A tryptophan on a strand near the end of the chain was the most distinctive residue of the site examined on the NTF2-related export protein of Entamoeba. It lay among helical, strand and loop residues that presented both nonpolar and charged side chains to the binder, a 120-residue nanobody.

Target sequence: MSSAEESITQTAIAAHEFVQLYYALFQSRVDELLKMYHQQAVSNWNGNFFSGIAQIRNHLISLTPGKYDIETYDSQPIGDLAQGGSLLFIVTGRVKYNNNENNSREFYHQFILSRSSENVWFIVSENFRLLR

Starting nanobody: EVQLVESGGGLVQPGGSLRLSCAASGFSSGDYNMAWFRQAPGKEREFVAESLIGGGTNYGASVVGRFTMSRDDSKNTVYLQMNSLRAEDTAVYYCAAILRLGGGRLPAYWGQGTLVTVSS

Modelled complex:
């Protein structure tokens, strides 16, 4: 197996692992989810901008609880990962409120992850959009 | 439920030693890279040590030569032996289970932390 094929496989596995972790924590352990964010992260939720972990925390705890069904997810590098590049994750799915299929919305969720000087990934940028 | 529980923190004099433990439950520690981080008051969380699946350890520059990380996967536990402690080692120490993304570390699960105070 070539080095490129191994890298593609590792990226696909990473996308699955990240997505499973994020939404598991998002639905049940927001305080632990916040540890995935950089202190200076920025997040946009339906056009509303939140800067820094305190504002992001306040927004996340204010959200109406919902059940998130993931339909698609992708990841790709931004720049050369060996030289400090970032990772882009794109997720689509539906969120169902009040366990009611008639109260569900399509969503798009995007993340950019960057590494610290100690080679630890953090969410630095996030965009969430309810589509319908 | 996945949990990590640190223990072994306390007050120690400069030059002293402590051994921290981190007990995992809800998953097998042998399936993850495991790591120690620390956070001093007013500072960002700092990488301390990592124990790799299959063997091998990595250390932060500030602790190399003084700290030794080990694991006992049969007990689902990792350890941090801290020797030659200095005042700047004062921090809350956290255990984490690590996912690898593109050669980087993504801490997936964290313990609650154990306080180490180095003071005369």

Nothing was measured: the structures were computed, and every effect on binding was judged from how a predictive model rated the interface. Residues were numbered sequentially along each chain, without an antibody numbering scheme. Each variant was built from and compared with the parent, the best design up to that point.

The starting nanobody bound in the model mainly through its third complementarity-determining region (CDR3). Its Leu101 and Leu106 both touched the target's tryptophan, Trp121, while the backbone of its Arg105 paired with that of target Asn119 and Trp121. Framework residues Phe37, Phe47 and Trp110 rested against target Val120, Glu118 and Lys35, respectively.

The first variant combined p.Gly103Arg and p.Gly104Leu in CDR3. The backbone of Gly103 had hydrogen-bonded to target Asn119, and Gly104 had grazed Arg115, Asn119 and Trp121. The pair was predicted to be very harmful, and the model could not place the nanobody reliably. Glycine permits turns and close approaches that other residues resist, so the loop may have needed that freedom at either position or both.

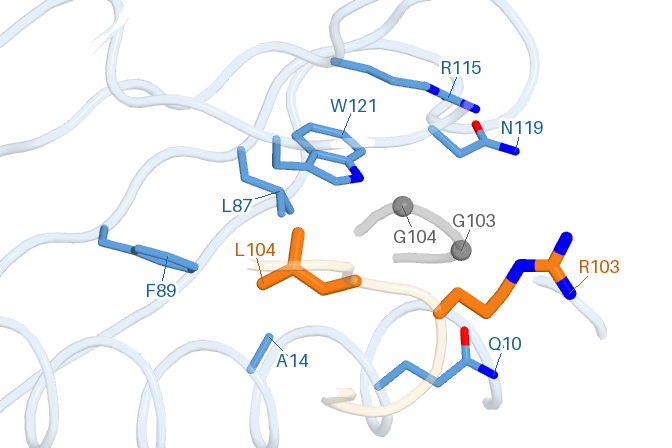
Close-up of p.Gly103Arg and p.Gly104Leu with target Arg115, Asn119 and Trp121, showing old side chains in gray, new ones in orange and target residues in blue. Here and below, any dashes link polar atoms that lie close in one sampled model; the text counts only contacts that most of the models share.

Next, p.Leu99Val was paired with p.Leu101Lys. Leu99 had lain against target Glu17, while Leu101 had packed against Ala14, Leu87 and Trp121 and made a backbone hydrogen bond to the tryptophan. The prediction was severe harm, with no dependable binding arrangement. Burying a charged lysine among nonpolar residues was a plausible cause, although the shorter valine could also have contributed.

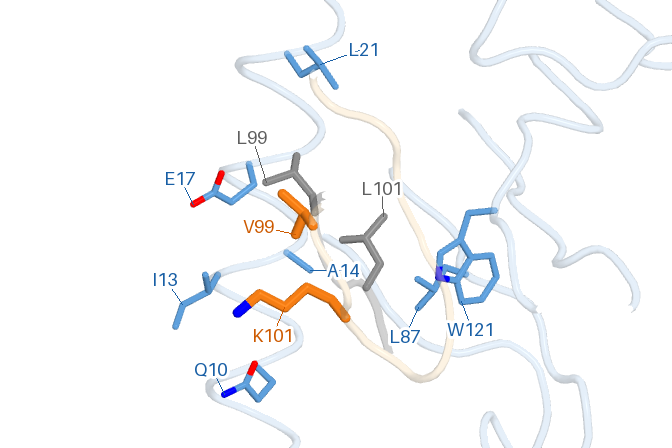
Close-up of p.Leu99Val and p.Leu101Lys, laid onto the parent's pose, with target Ala14, Glu17, Leu87 and Trp121.

The mutation p.Gly54Ser altered a CDR2 residue that had no persistent contact with the target. It was predicted to be helpful, and this variant became the parent. Ser54 made no persistent contact either. A like-charge approach between nanobody Glu46 and target Glu118 disappeared, which may have eased repulsion, but the contacts did not show how the serine could have caused this.

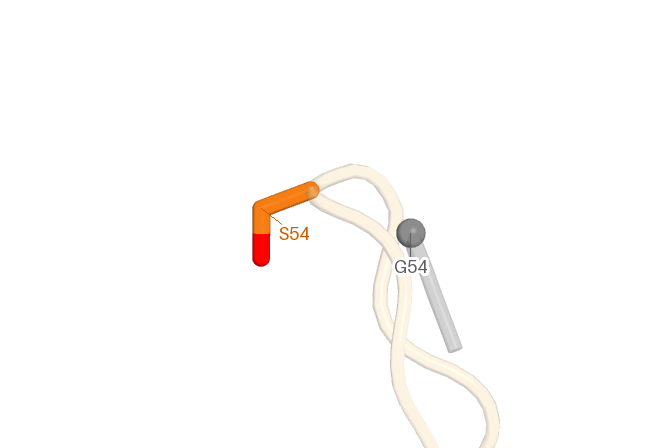
Close-up of p.Gly54Ser, with no target residue near enough to be drawn.

On the Ser54 parent, p.Gly103Ala was combined with p.Arg105Tyr. Gly103 had bonded to target Asn119. Besides its backbone pairing, Arg105 had packed against Val120 and hydrogen-bonded through its side chain to the backbone of Glu118. Together the mutations were predicted to be highly harmful, leaving the complex without a credible pose. Tyrosine may have been unable to reproduce the arginine's bond, or even a methyl group at 103 may have strained the turn.

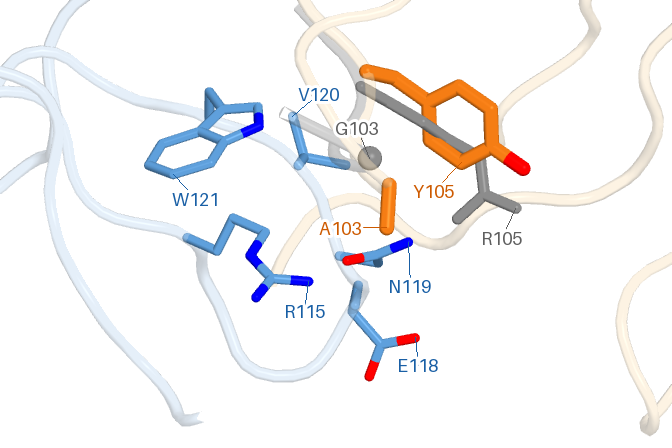
Close-up of p.Gly103Ala and p.Arg105Tyr with target Glu118, Asn119, Val120 and Trp121.

Another variant carried p.Leu99Gly and p.Gly102Ser. In the parent, Leu99 had contacted target Glu17 and Leu21, and Gly102 had only brushed Thr11, Leu81 and Arg115. This combination was predicted to do great harm, and its placement on the target was uncertain. Removing the leucine side chain probably cost packing against the helix and loosened the loop, but the serine's share could not be separated.

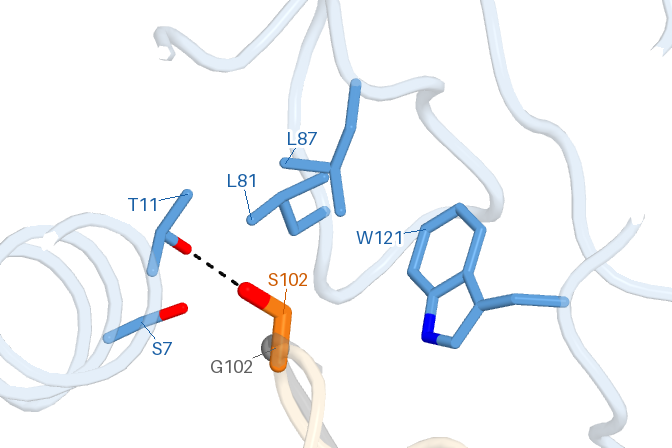
Close-up of p.Gly102Ser with target Thr11, Leu81, Leu87 and Trp121.

The single mutation p.Ala108Trp enlarged a CDR3 residue that had sat against target Leu21. It was predicted to be very harmful, and no trustworthy complex emerged. Although tryptophan is chemically compatible with leucine, a space beside the helix that fitted a methyl group was probably too small for an indole ring.

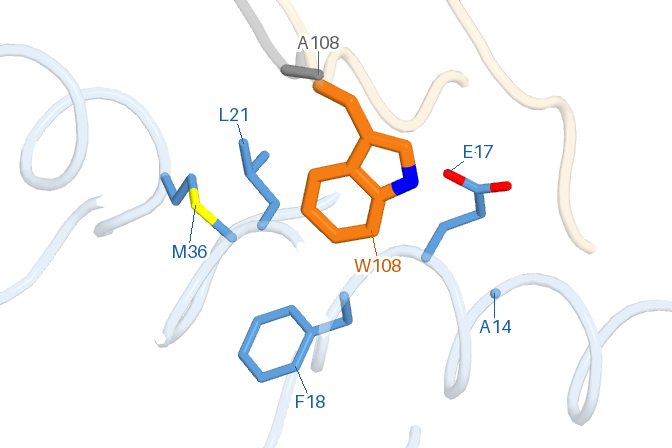
Close-up of p.Ala108Trp with target Glu17, Phe18, Leu21 and Met36.

In CDR1, p.Ser29Leu replaced a residue that had not steadily touched the target. The change was predicted to be harmless but of no evident benefit, so the parent was retained. Leu29 also stayed clear of the target, which suggested that its added nonpolar surface had no partner to pack against.

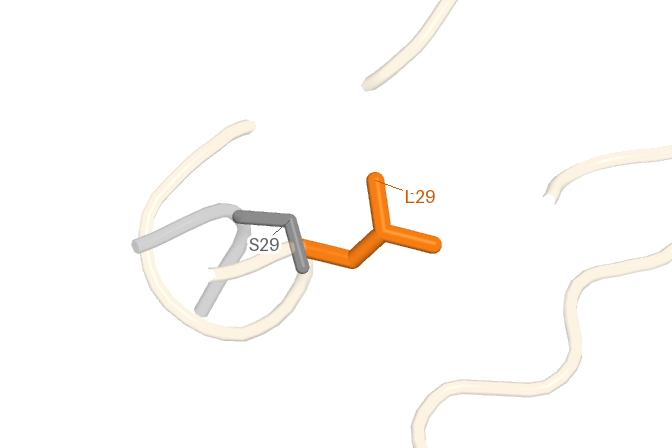
Close-up of p.Ser29Leu, with no target residue within drawing range.

Back in CDR3, p.Leu106Asn changed a side chain that had nestled against target Met36 and Trp121. On its own, this mutation was predicted to be severely harmful, and the model found no convincing fit. Asparagine is close to leucine in size, so polarity was the likelier problem: its amide would have had to shed water in surroundings offering little hydrogen bonding in return.

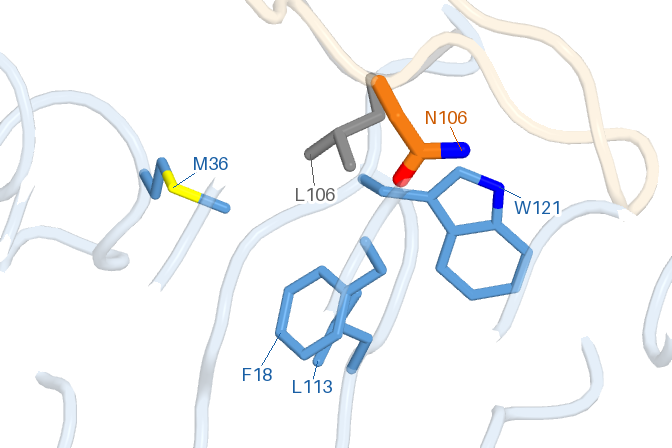
Close-up of p.Leu106Asn, superimposed on the parent's pose, with target Phe18, Met36, Leu113 and Trp121.

The mutations p.Gly103Phe and p.Arg105His were then introduced together, at residues that had hydrogen-bonded along the target's Glu118 to Trp121 segment. Predicted binding was greatly harmed, and the pose became unreliable. A phenyl ring may have crowded the turn, and histidine may have been too short to reach the Glu118 backbone. As before, the two positions had changed at once, so neither could be singled out.

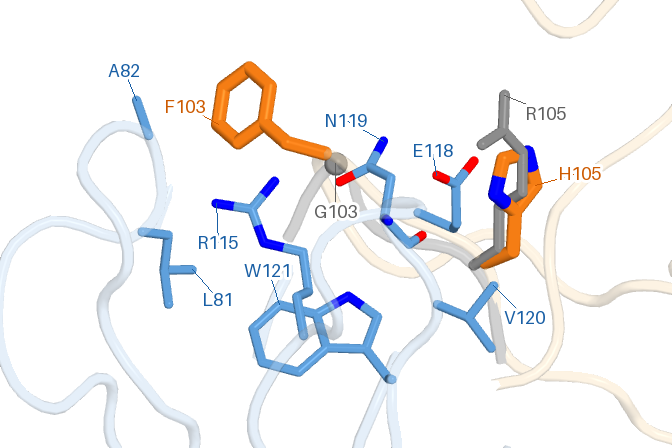
Close-up of p.Gly103Phe and p.Arg105His with target Arg115, Glu118, Asn119, Val120 and Trp121.

A further variant paired p.Arg105His with p.Arg100Lys. Arg100 had made only glancing contact with target Ala14 and Asn119, whereas Arg105 had engaged Glu118, Asn119, Val120 and Trp121. This pair was also predicted to be very harmful and gave no well-defined complex. Gly103 was intact and the lysine preserved the charge of a peripheral residue, so suspicion fell mainly on the loss of Arg105.

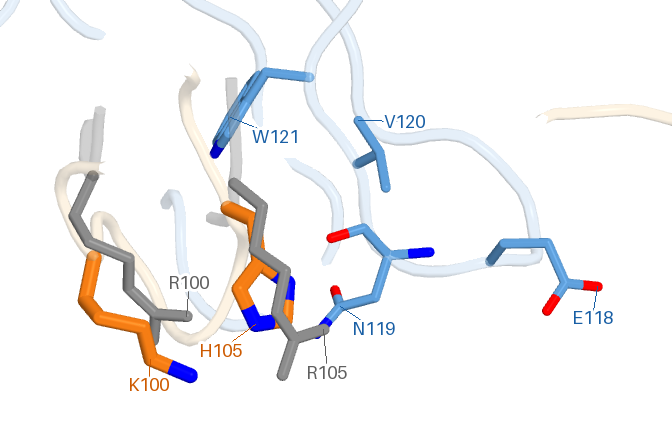
Close-up of p.Arg100Lys and p.Arg105His with target Glu118, Asn119, Val120 and Trp121.

The next pair was p.Leu101Met and p.Pro107Ile. Leu101 had been seated among target Ala14, Leu87 and Trp121, and Pro107 had rested on Val120. The combination was predicted to be helpful, and both mutations passed into the new parent. Met101 kept the leucine's contacts, including the backbone bond to Trp121, and also reached Phe89. Ile107 still packed against Val120, while nanobody Leu106 lost contact with Met36. The longer, unbranched methionine may have filled the nonpolar pocket more deeply, although this variant did not separate its effect from the isoleucine's.

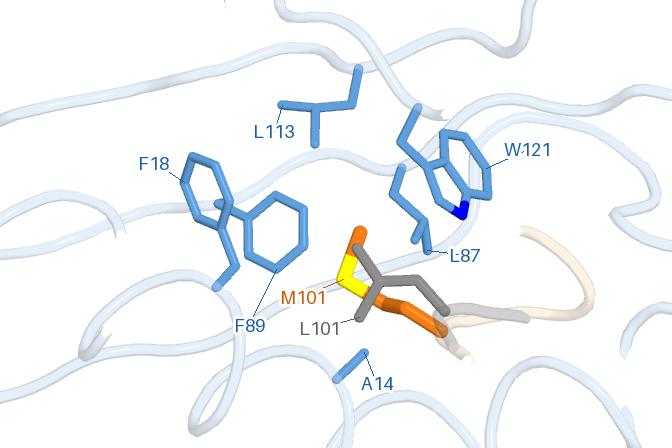
Close-up of p.Leu101Met with target Ala14, Leu87, Phe89 and Trp121.

That parent received p.Leu99Tyr and p.Arg105Val. Leu99 had packed against target Glu17, and Arg105 had retained its hydrogen bonds and its contact with Val120. The variant was predicted to be strongly harmful. Tyr99 still touched Glu17, and Val105 kept the backbone pairing with Asn119 and Trp121, but the bond to Glu118 and the packing on Val120 were gone. Backbone pairing therefore appeared insufficient without the long arginine side chain, though a cost from the tyrosine remained possible.

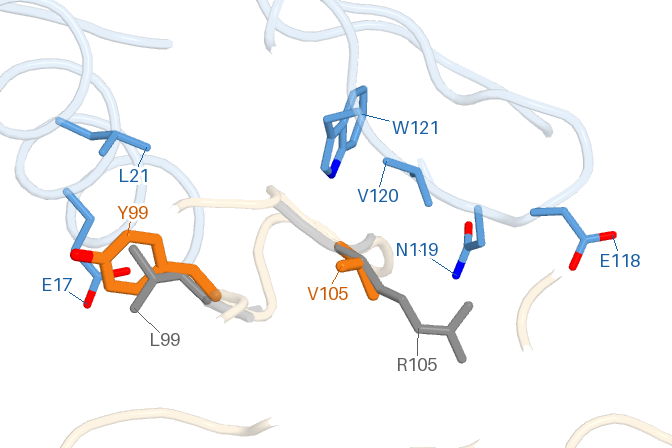
Close-up of p.Leu99Tyr and p.Arg105Val with target Glu17, Glu118, Asn119, Val120 and Trp121.

The mutations p.Arg100Thr and p.Gly102Tyr flanked Met101. Arg100 had just skimmed target Asn119, and Gly102 had lightly touched Gln10, Leu81, Arg115 and Trp121. The model predicted the pair to be helpful, and it was carried forward. Thr100 packed against Gln10. Tyr102 lay against Thr11, Pro77, Leu81 and Leu87, bonded through its backbone to Thr11, and hydrogen-bonded to both the backbone and side chain of Ser75. Nanobody Arg105 also gained packing against Asn119. The tyrosine seemed suited to a largely nonpolar recess with a polar partner for its hydroxyl, but the gain could be assigned only to the pair.

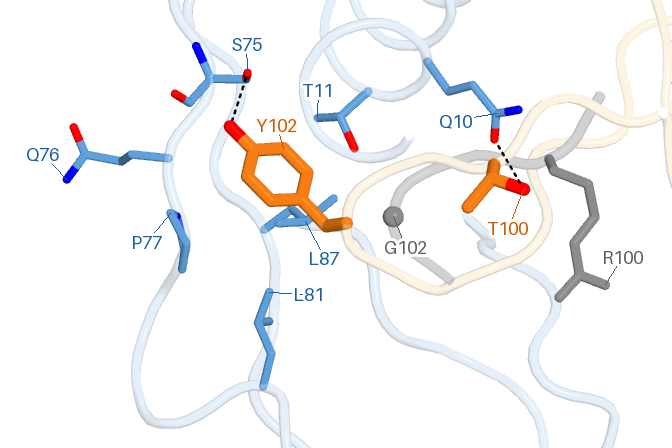
Close-up of p.Arg100Thr and p.Gly102Tyr with target Gln10, Thr11, Ser75, Pro77, Leu81 and Leu87.

In this new parent, p.Met101Leu restored the starting residue where methionine had contacted target Ala14, Ala15, Leu87, Phe89 and Trp121. The reversion was predicted to be harmful and was not kept. Leucine preserved the backbone bond and the packing on Ala14, Leu87 and Trp121, but missed Ala15 and Phe89. This isolated an advantage for methionine in this background, most likely its greater reach.

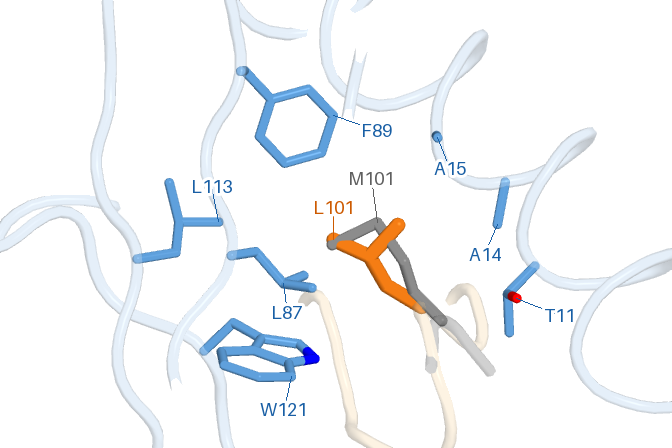
Close-up of p.Met101Leu with target Ala14, Ala15, Leu87, Phe89 and Trp121.

The mutations p.Thr100Arg and p.Tyr102Asp replaced the threonine lying against target Gln10 and the tyrosine spanning Thr11, Ser75, Pro77, Leu81 and Leu87. They were predicted to be very harmful. Arg100 made no lasting contact, and Asp102 touched only Leu81 and Leu87, without the tyrosine's hydrogen bonds. Earlier parents had accommodated Arg100, so a carboxylate set against leucines was the more probable liability, though it was not tested alone.

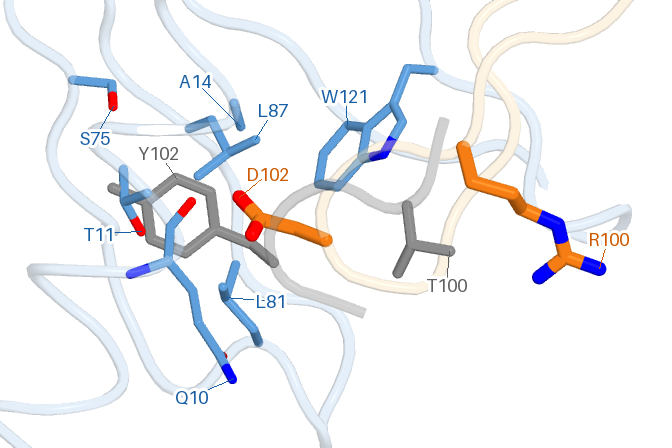
Close-up of p.Thr100Arg and p.Tyr102Asp with target Gln10, Thr11, Ser75, Leu81 and Leu87.

The best design overall carried p.Gly54Ser, p.Arg100Thr, p.Leu101Met, p.Gly102Tyr and p.Pro107Ile. It was predicted to bind far better than the starting nanobody, and its interface was modelled with confidence. In that complex, nanobody Leu106 packed against target Ala14 and Phe18, and Tyr109 hydrogen-bonded to Glu17.

Final nanobody: EVQLVESGGGLVQPGGSLRLSCAASGFSSGDYNMAWFRQAPGKEREFVAESLISGGTNYGASVVGRFTMSRDDSKNTVYLQMNSLRAEDTAVYYCAAILTMYGGRLIAYWGQGTLVTVSS

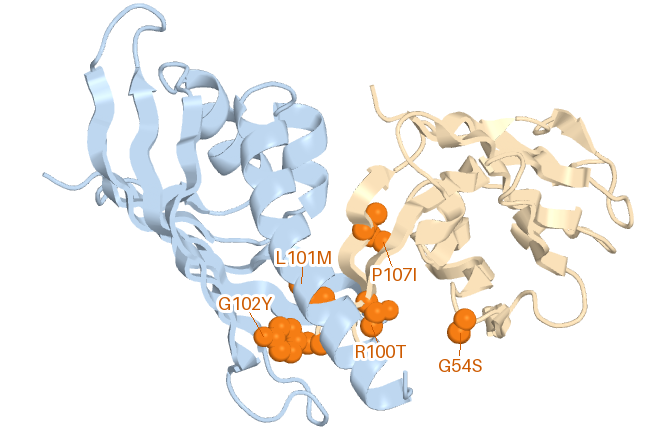
The whole final complex, with the target in pale blue, the nanobody in pale orange and the side chains that differ from the start as orange spheres.

Taken together, the predictions favored a CDR3 that filled the target's nonpolar surface around Trp121 while hydrogen-bonding along its Glu118 to Trp121 segment. Nanobody position 101 was best served by a long, flexible, nonpolar methionine reaching target Phe89. Tyrosine at 102, accompanied by threonine at 100, covered target Pro77, Leu81 and Leu87 and bonded to Ser75. The preferred loop also kept arginine at 105 for the target's Glu118 backbone and Val120, nonpolar leucine at 106 and small alanine at 108, with isoleucine accommodated at 107. Leu99, Gly103 and Gly104 appeared worth retaining, although they, like Arg105, were changed only in pairs. Outside CDR3, Ser54 was favored for unclear reasons. The predictions argued against a polar residue at 106 and bulk at 108 and, on the less direct evidence of paired mutations, against charge at 101 or 102, side chains on the glycine turn and replacement of Arg105.